# Reading a minibinder interface on an aldehyde-activating protein

A phenylalanine on one strand of the target lay where the binder's last helix and its tail both came to rest. The target was an aldehyde-activating protein from Pseudomonadota, and the binder was a helical design of 91 residues. All structures and outcomes here were computational predictions, untested by experiment.

Target sequence: MSKLKGGCMCGDIRFDCSDEPNVTAVCHCPDCQKLCGTAFSIVVGINSDSLVVDGEPNVFETVGQSGQAVERNFCGKCGSPLYSVVHSMPGTTFLKAGTLDDTSWLDPTIEFFCETAQPWMQKADNRVKFPLMPE

Starting binder sequence: SEELKEVIREMMRFIRENAGDPELMTLAANELSKLGGLSSEEMFRIIKKHVPSMSDESVDELVRILDRLLEVSGSLNPFFAVLAAMQGAQF

Co-folded model of the target and the binder:
Amino acid sequence: MSKLKGGCMCGDIRFDCSDEPNVTAVCHCPDCQKLCGTAFSIVVGINSDSLVVDGEPNVFETVGQSGQAVERNFCGKCGSPLYSVVHSMPGTTFLKAGTLDDTSWLDPTIEFFCETAQPWMQKADNRVKFPLMPE
Amino acid sequence: SEELKEVIREMMRFIRENAGDPELMTLAANELSKLGGLSSEEMFRIIKKHVPSMSDESVDELVRILDRLLEVSGSLNPFFAVLAAMQGAQF
């Protein structure tokens, strides 16, 4: 029974992941802030082979700081960002946690791009934090 | 925890010093995450399968670090996080 079900705001796109998450993290990078329209994103890494998608997301492709493509999947009707296929992390897809039906289990223990975190955000002391600007 | 942070630092040092391809290590981590209750020998085999260029000594060291990670945190999730971080992955 899958615990990772979700979709966009309008319901046109639904997804279901049968595997356990590989990572749950907060990302403070500027692209995440712009994509989600918030101070940060929360991403849930999963095995791409375990993801089933009903509906047809639109894709916005960028080249990340790694030099590899990032395919950002979103609903073309309602705009909801759904998940990213990150080519520098082959075999892994990153779900946007806000699209999950059940978020009660979320407990991010890792933060990425802390150097670009908004300074007015309250800091969590119990997480592993990476500064993670390219060298 | 301080113990977890120490394991993470050791892991980052290992990855930096063992000029492996982090994308190949990610594939290994994907297979490791699908399997529960892995022995050190099973982890060695999976890592060697995906990163055959890594010396047996380096694979042994990585397995030792992963064993410590499992002891401290109960999960290989931080291994994924380190790989993402060192590649500058964006989401």

That phenylalanine was target F112. Binder helices 1, 2 and 5 lay against the surrounding surface, and a short loop ended the chain at F91. Each round made substitutions in the binder's parent sequence, the best design so far, and was judged against it.

## Round 1: T26A+F91M

Binder T26, in helix 2, rested on target M89 and P90. Binder F91 packed against target C27, V43, F94 and F112, while its backbone hydrogen-bonded to target R72, S84 and K96.

Put simply, T26A+F91M was predicted to make the binder stick far less tightly. No reliable bound arrangement emerged. Shrinking one side chain and replacing a rigid ring with a flexible chain may have loosened separate patches, but neither substitution could be blamed alone.

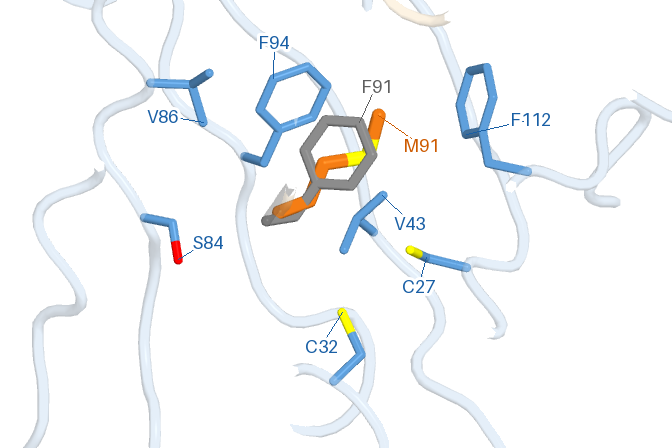
F91M beside target C27, V43, F94 and F112, with the old side chain gray, the new one orange and target residues blue. Throughout, dashed lines are the polar contacts of just the one model drawn; the discussion ignores those that don't recur across predictions.

## Round 2: A84S+Q90G

Binder A84, in helix 5, sat against target M89 and F112. In the tail, Q90 touched target F113 and hydrogen-bonded to target D31 and the backbone of Q65.

With A84S+Q90G, predicted affinity worsened sharply, and the binder could not be placed with confidence. Serine may have brought a hydroxyl into a greasy spot, while glycine removed a hydrogen-bonding side chain and probably made the tail floppier.

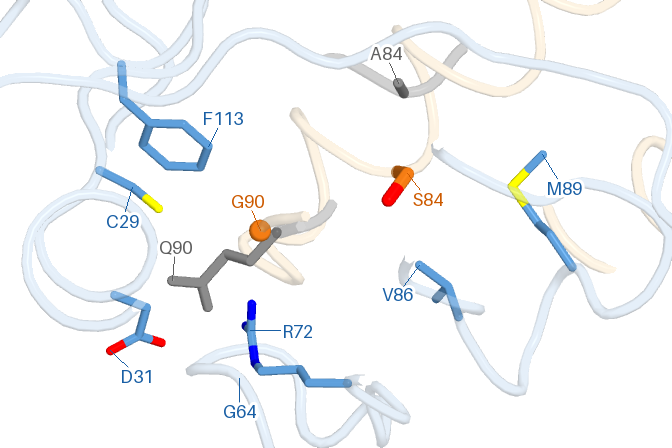
Q90G and A84S with target C29, D31, M89 and F113.

## Round 3: L83Q

Binder L83, in helix 5, leaned on target M89.

L83Q was likely a setback for predicted binding, and it left the docking uncertain. This lone substitution suggested that a polar amide suited the position poorly, whether against the methionine or within the binder's own fold.

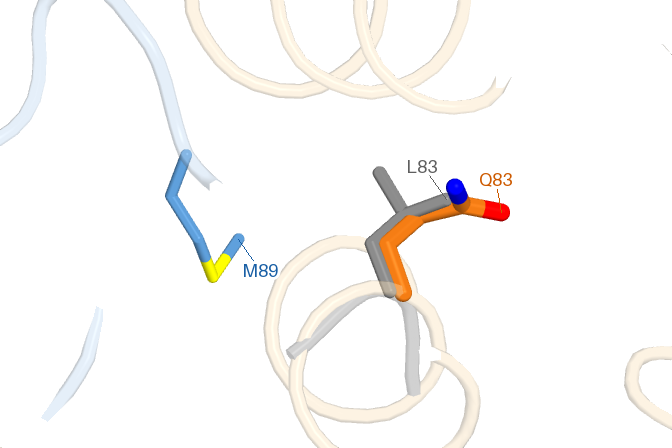
L83Q next to target M89.

## Round 4: N30V+F91V

Binder N30, in helix 2, hydrogen-bonded to target T92 and the backbone of P90. F91 occupied the pocket lined by target C27, V43, F94 and F112.

Following N30V+F91V, the binder was expected to bind about as tightly as the parent, which was retained. V30 exchanged the hydrogen bonds for packing on target N47 and G91. V91 lost target F112 but kept the other pocket walls. Small gains, including a hydrogen bond from binder N77 to the target N22 backbone, may have offset the losses.

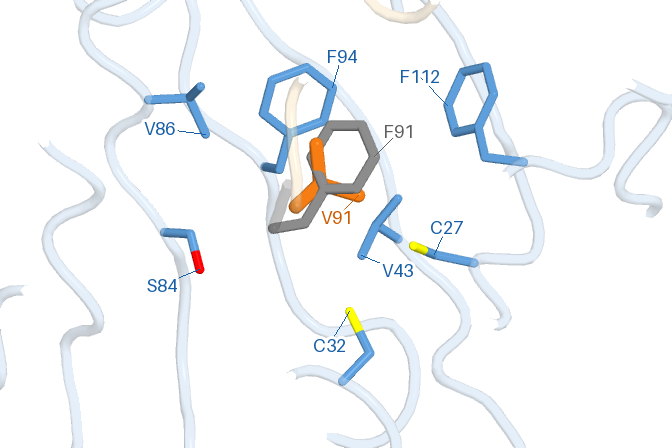
F91V among target C27, V43, F94 and F112.

## Round 5: T26V+P78Y

Binder T26 lay on target M89 and P90, while P78, early in helix 5, only grazed target I110.

T26V+P78Y likely made a tighter binder, by prediction, and became the parent sequence. V26 kept the same partners, with a methyl replacing the hydroxyl against that nonpolar surface. Y78 packed on target I110 and V128 and hydrogen-bonded to T109. Either change could have supplied the gain.

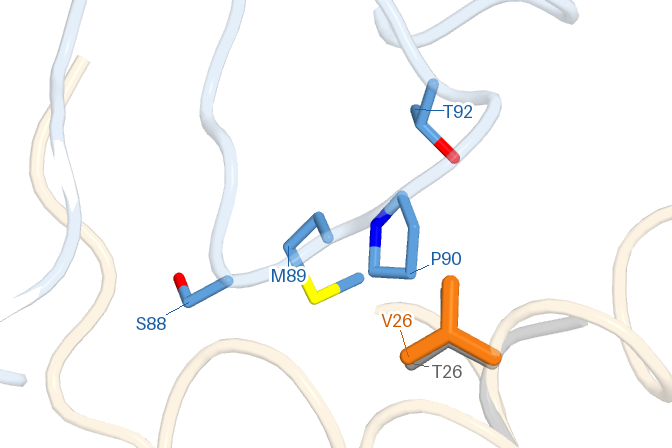
T26V with target S88, M89, P90 and T92.

## Round 6: I8F+K34M

Binder I8, in helix 1, touched target V128. K34, in helix 2, lay against target N47 and formed a salt bridge with D49.

The computed effect of I8F+K34M on binding was unfavorable. F8 reached target I110 and F112 as well, but M34 found no lasting partner. The binder shifted, and its E23 and V26 lost contacts. The bulky ring, the missing charge or both may have displaced helix 2.

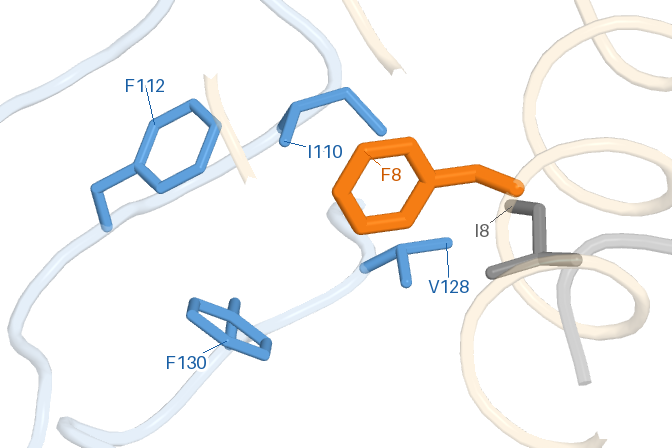
I8F near target I110, F112, V128 and F130.

## Round 7: F91W

Binder F91 still sat among target C27, V43, F94 and F112.

In short, F91W gave a weaker predicted grip. Tryptophan kept those partners and added target V86, but binder A84 lost target F112 and binder Q87 lost its packing on target S88. The larger ring probably fitted at the expense of helix 5.

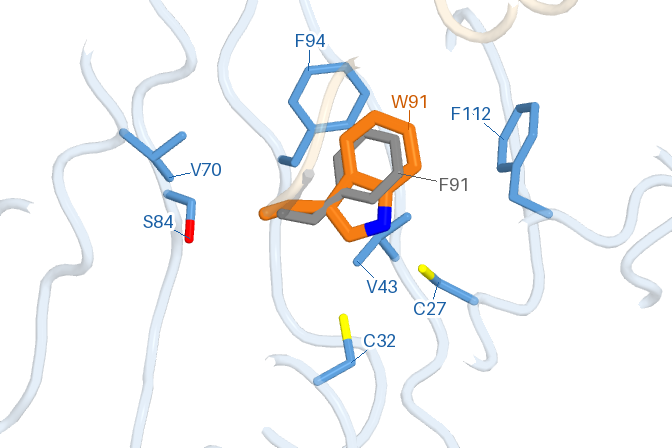
F91W among target C27, V43, F94 and F112.

## Round 8: M86Q+A89I

Binder M86, in helix 5, brushed target M133 and P134. A89, in the tail, was in slight contact with target V86, S88, M89 and F113.

Modelled affinity worsened with M86Q+A89I. Q86 remained marginal, while I89 packed on target V86, M89 and F94. The contacts did not explain the decline, though a branched side chain may have strained the tail.

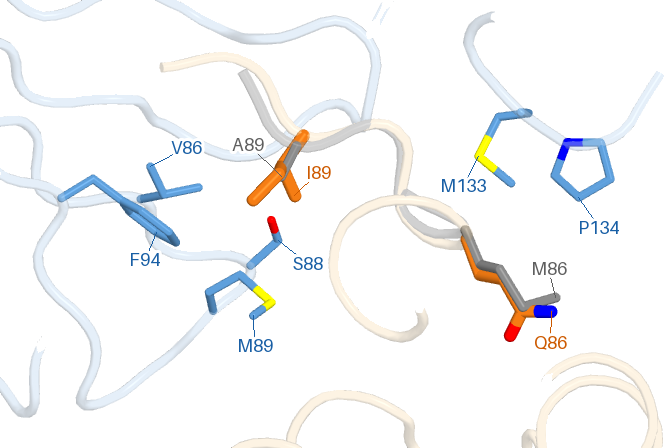
A89I and M86Q with target V86, M89, F94, M133 and P134.

## Round 9: F80L+F91I

Binder F80, in helix 5, covered target N22, and F91 held its usual pocket, including target C27.

F80L+F91I was likely a step back in predicted affinity. L80 added target V23 and M89, but I91 no longer reached target C27, and binder Q87 stopped packing on target S88. A poorer fit of the tail may have outweighed the additions.

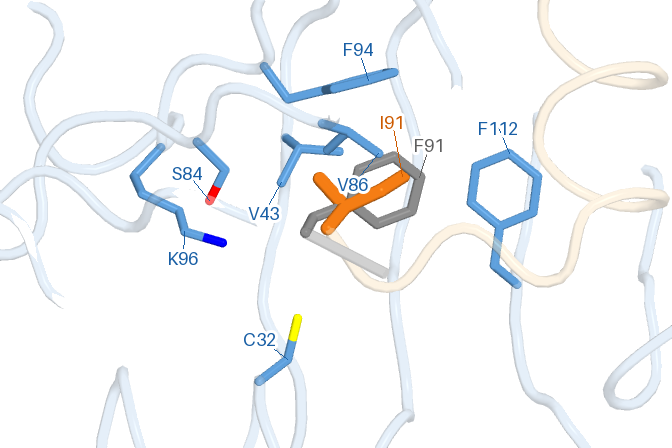
F91I with target V43, F94, K96 and F112.

## Round 10: N30E+F91W

In this parent, binder N30 hydrogen-bonded to target T92 and the backbones of P90 and G91. F91 lay in its pocket, with backbone bonds to target R72 and K96.

After N30E+F91W, the binder was expected to bind less tightly. It shifted, E30 had no stable partner, and W91 lost target V43 and K96. Glutamate cannot donate hydrogen bonds to backbone carbonyls as asparagine can, which may have mattered, but F91W had already been unfavorable alone.

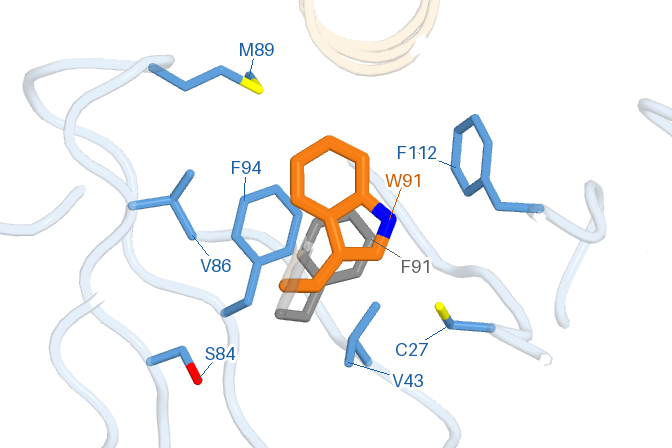
F91W with target C27, V86, M89, F94 and F112.

## Round 11: V26T+F80I

Binder V26 rested on target M89 and P90, and F80 on target N22.

V26T+F80I likely made a looser binder than the parent, by prediction. Both new residues kept the same partners, so the contacts offered little explanation. The restored hydroxyl or the smaller side chain at 80 may have matched the surface less well.

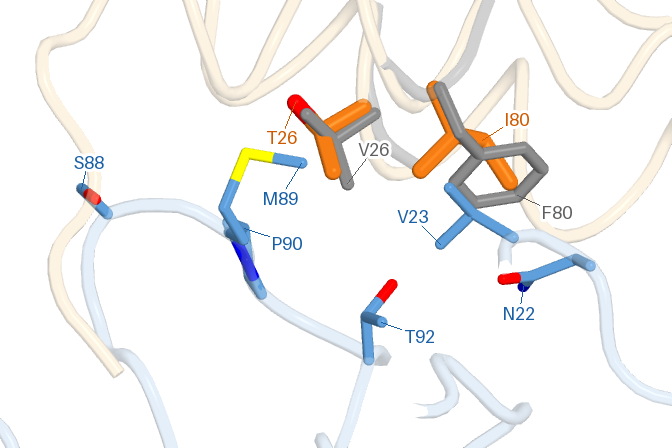
V26T and F80I with target N22, V23, M89 and P90.

## Round 12: I8V+Y78V

Binder I8 and Y78 both touched target V128. Y78 also packed on target I110 and hydrogen-bonded to T109.

I8V+Y78V had essentially no effect on computed binding, and the parent stayed. Both valines only skimmed the target, and the T109 bond vanished, although binder L4 gained target V128. The tyrosine's contacts therefore seemed dispensable, at least in this combination.

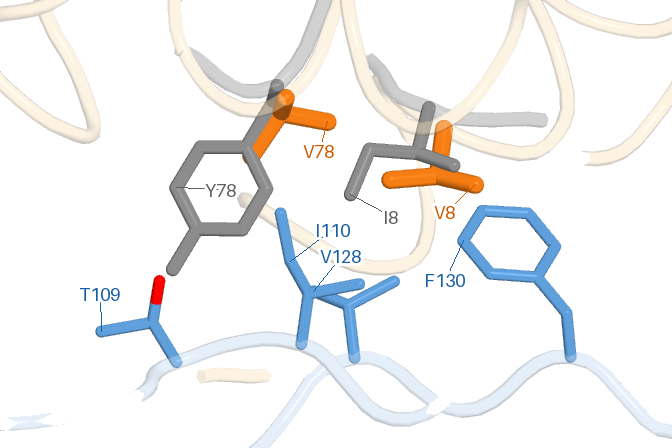
Y78V and I8V with target T109, I110, V128 and F130.

## Round 13: V26D+L83Y

Binder V26 packed on target M89 and P90, whereas L83 now only brushed that methionine.

Put simply, V26D+L83Y was predicted to stick far less tightly, with no dependable bound structure. Burying a carboxylate against nonpolar residues is costly, and tyrosine may have crowded the same patch. Their effects could not be separated.

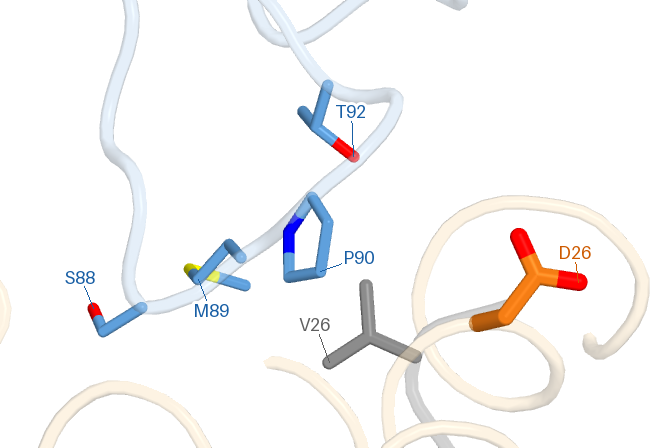
V26D with target S88, M89, P90 and T92.

## Round 14: E23R+L83I

Binder E23, in helix 2, hydrogen-bonded to target Q68 and lay on P90. L83 was in light contact with target M89.

Predicted affinity was maintained with E23R+L83I, and the parent was kept. R23 preserved both contacts and added target S88, while I83 behaved much like leucine. Position 23 apparently did not need a negative charge.

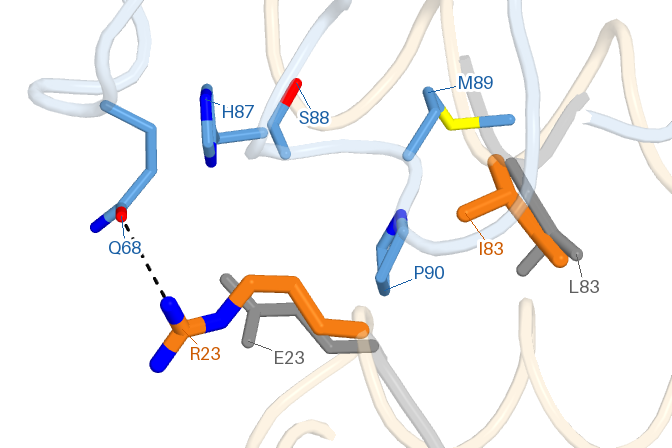
E23R and L83I with target Q68, S88, M89 and P90.

## Round 15: E23Q

Binder E23 again began with its hydrogen bond to target Q68 and its packing on P90.

E23Q was likely an improvement in predicted binding, and it entered the parent sequence. Q23 gave up the Q68 bond and packed on target S88 and P90, while binder L83 settled onto target M89. A neutral side chain may have been easier to bury against this loop than either charge.

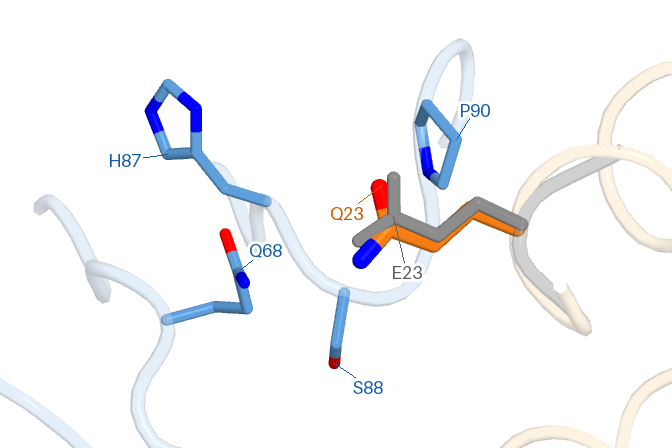
E23Q with target Q68, H87, S88 and P90.

## Round 16: Y78I+L83Q

Binder Y78 contacted target T109, I110 and V128, and L83 packed on target M89.

Following Y78I+L83Q, the binder was expected to bind much less tightly. I78 kept only target V128, Q83 scarcely met target M89, and binder N30 lost its bonds to the target backbone. Rounds 3 and 12 made L83Q the likelier culprit, though Y78I may have contributed.

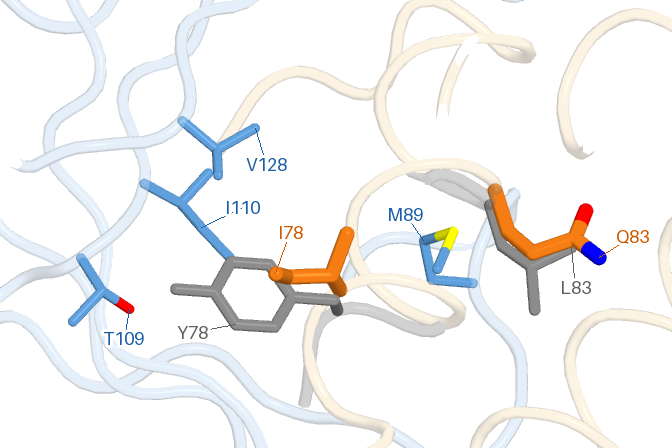
Y78I and L83Q with target M89, T109, I110 and V128.

## Round 17: F91I

Binder F91 packed on target C27, V43, F94 and F112, with backbone bonds to target S84 and K96.

F91I alone likely made a looser binder, by prediction. As in round 9, isoleucine missed target C27, and a new backbone bond to target R72 did not compensate. Shape probably mattered more than size alone, since the smaller valine had kept C27 and been tolerated alongside N30V.

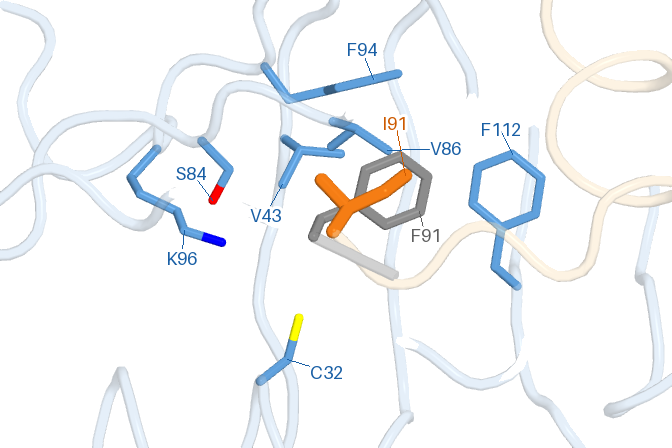
F91I with target V43, S84, F94 and F112.

## Round 18: R9I+N77Q

Binder R9, in helix 1, had no consistent target partner. N77, in helix 5, lay against target N22.

The computed effect of R9I+N77Q was favorable, and both were carried forward. I9 packed on target L132, as binder I8 and M12 now did too. The longer Q77 reached target V23 and I110. A broader hydrophobic contact along helix 1 was a plausible cause, but neither substitution was tried alone.

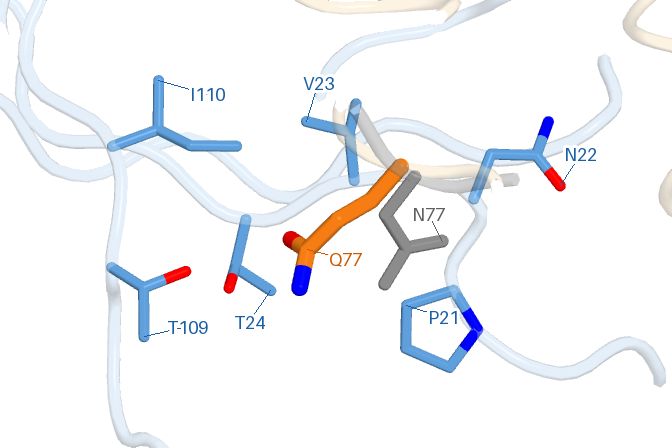
N77Q with target N22, V23, T109 and I110.

## What the target wanted from a binder

The best design carried R9I+E23Q+T26V+N77Q+P78Y and was predicted to bind far better than the start, with a confidently modelled interface.

Final binder sequence: SEELKEVIIEMMRFIRENAGDPQLMVLAANELSKLGGLSSEEMFRIIKKHVPSMSDESVDELVRILDRLLEVSGSLQYFFAVLAAMQGAQF

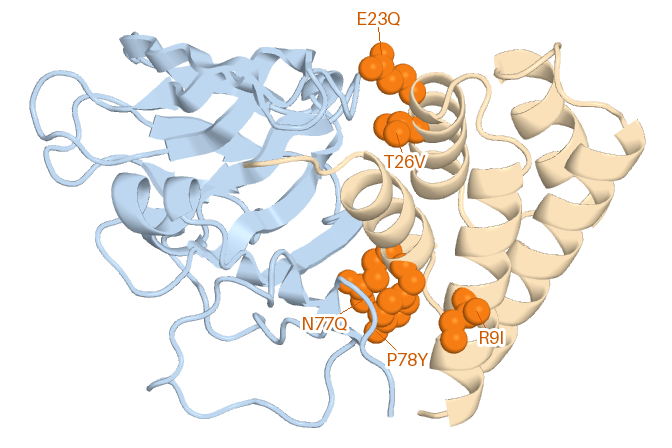
The final complex, with the target pale blue, the binder pale orange and side chains that differ from the start as orange spheres.

The predictions favored phenylalanine at binder position 91, in the pocket of target C27, V43, F94 and F112. Tryptophan and isoleucine each did worse alone. Nearby, binder Q90 bonded to target D31 and Q65, and the small A81, A84 and A85 lay close against target F112. Replacing A84 and Q90 together was very costly.

Against target S88, M89 and P90, the predictions favored uncharged side chains: glutamine at binder position 23, valine at 26 and an aliphatic residue at 83. Glutamine at 83 was one to avoid, as were the pairs that put alanine or aspartate at 26. Binder N30 and K34 supplied hydrogen bonds and a salt bridge at the edge, although N30 could be replaced in one pairing.

Along target I110, V128, F130 and L132, the favored design offered nonpolar surface from binder I8, I9, M12 and Y78, with Q77 alongside, though most of these were changed only in pairs. Extra bulk at binder positions 8, 89 and 91 reached more of the target, yet each such design was predicted to bind less well.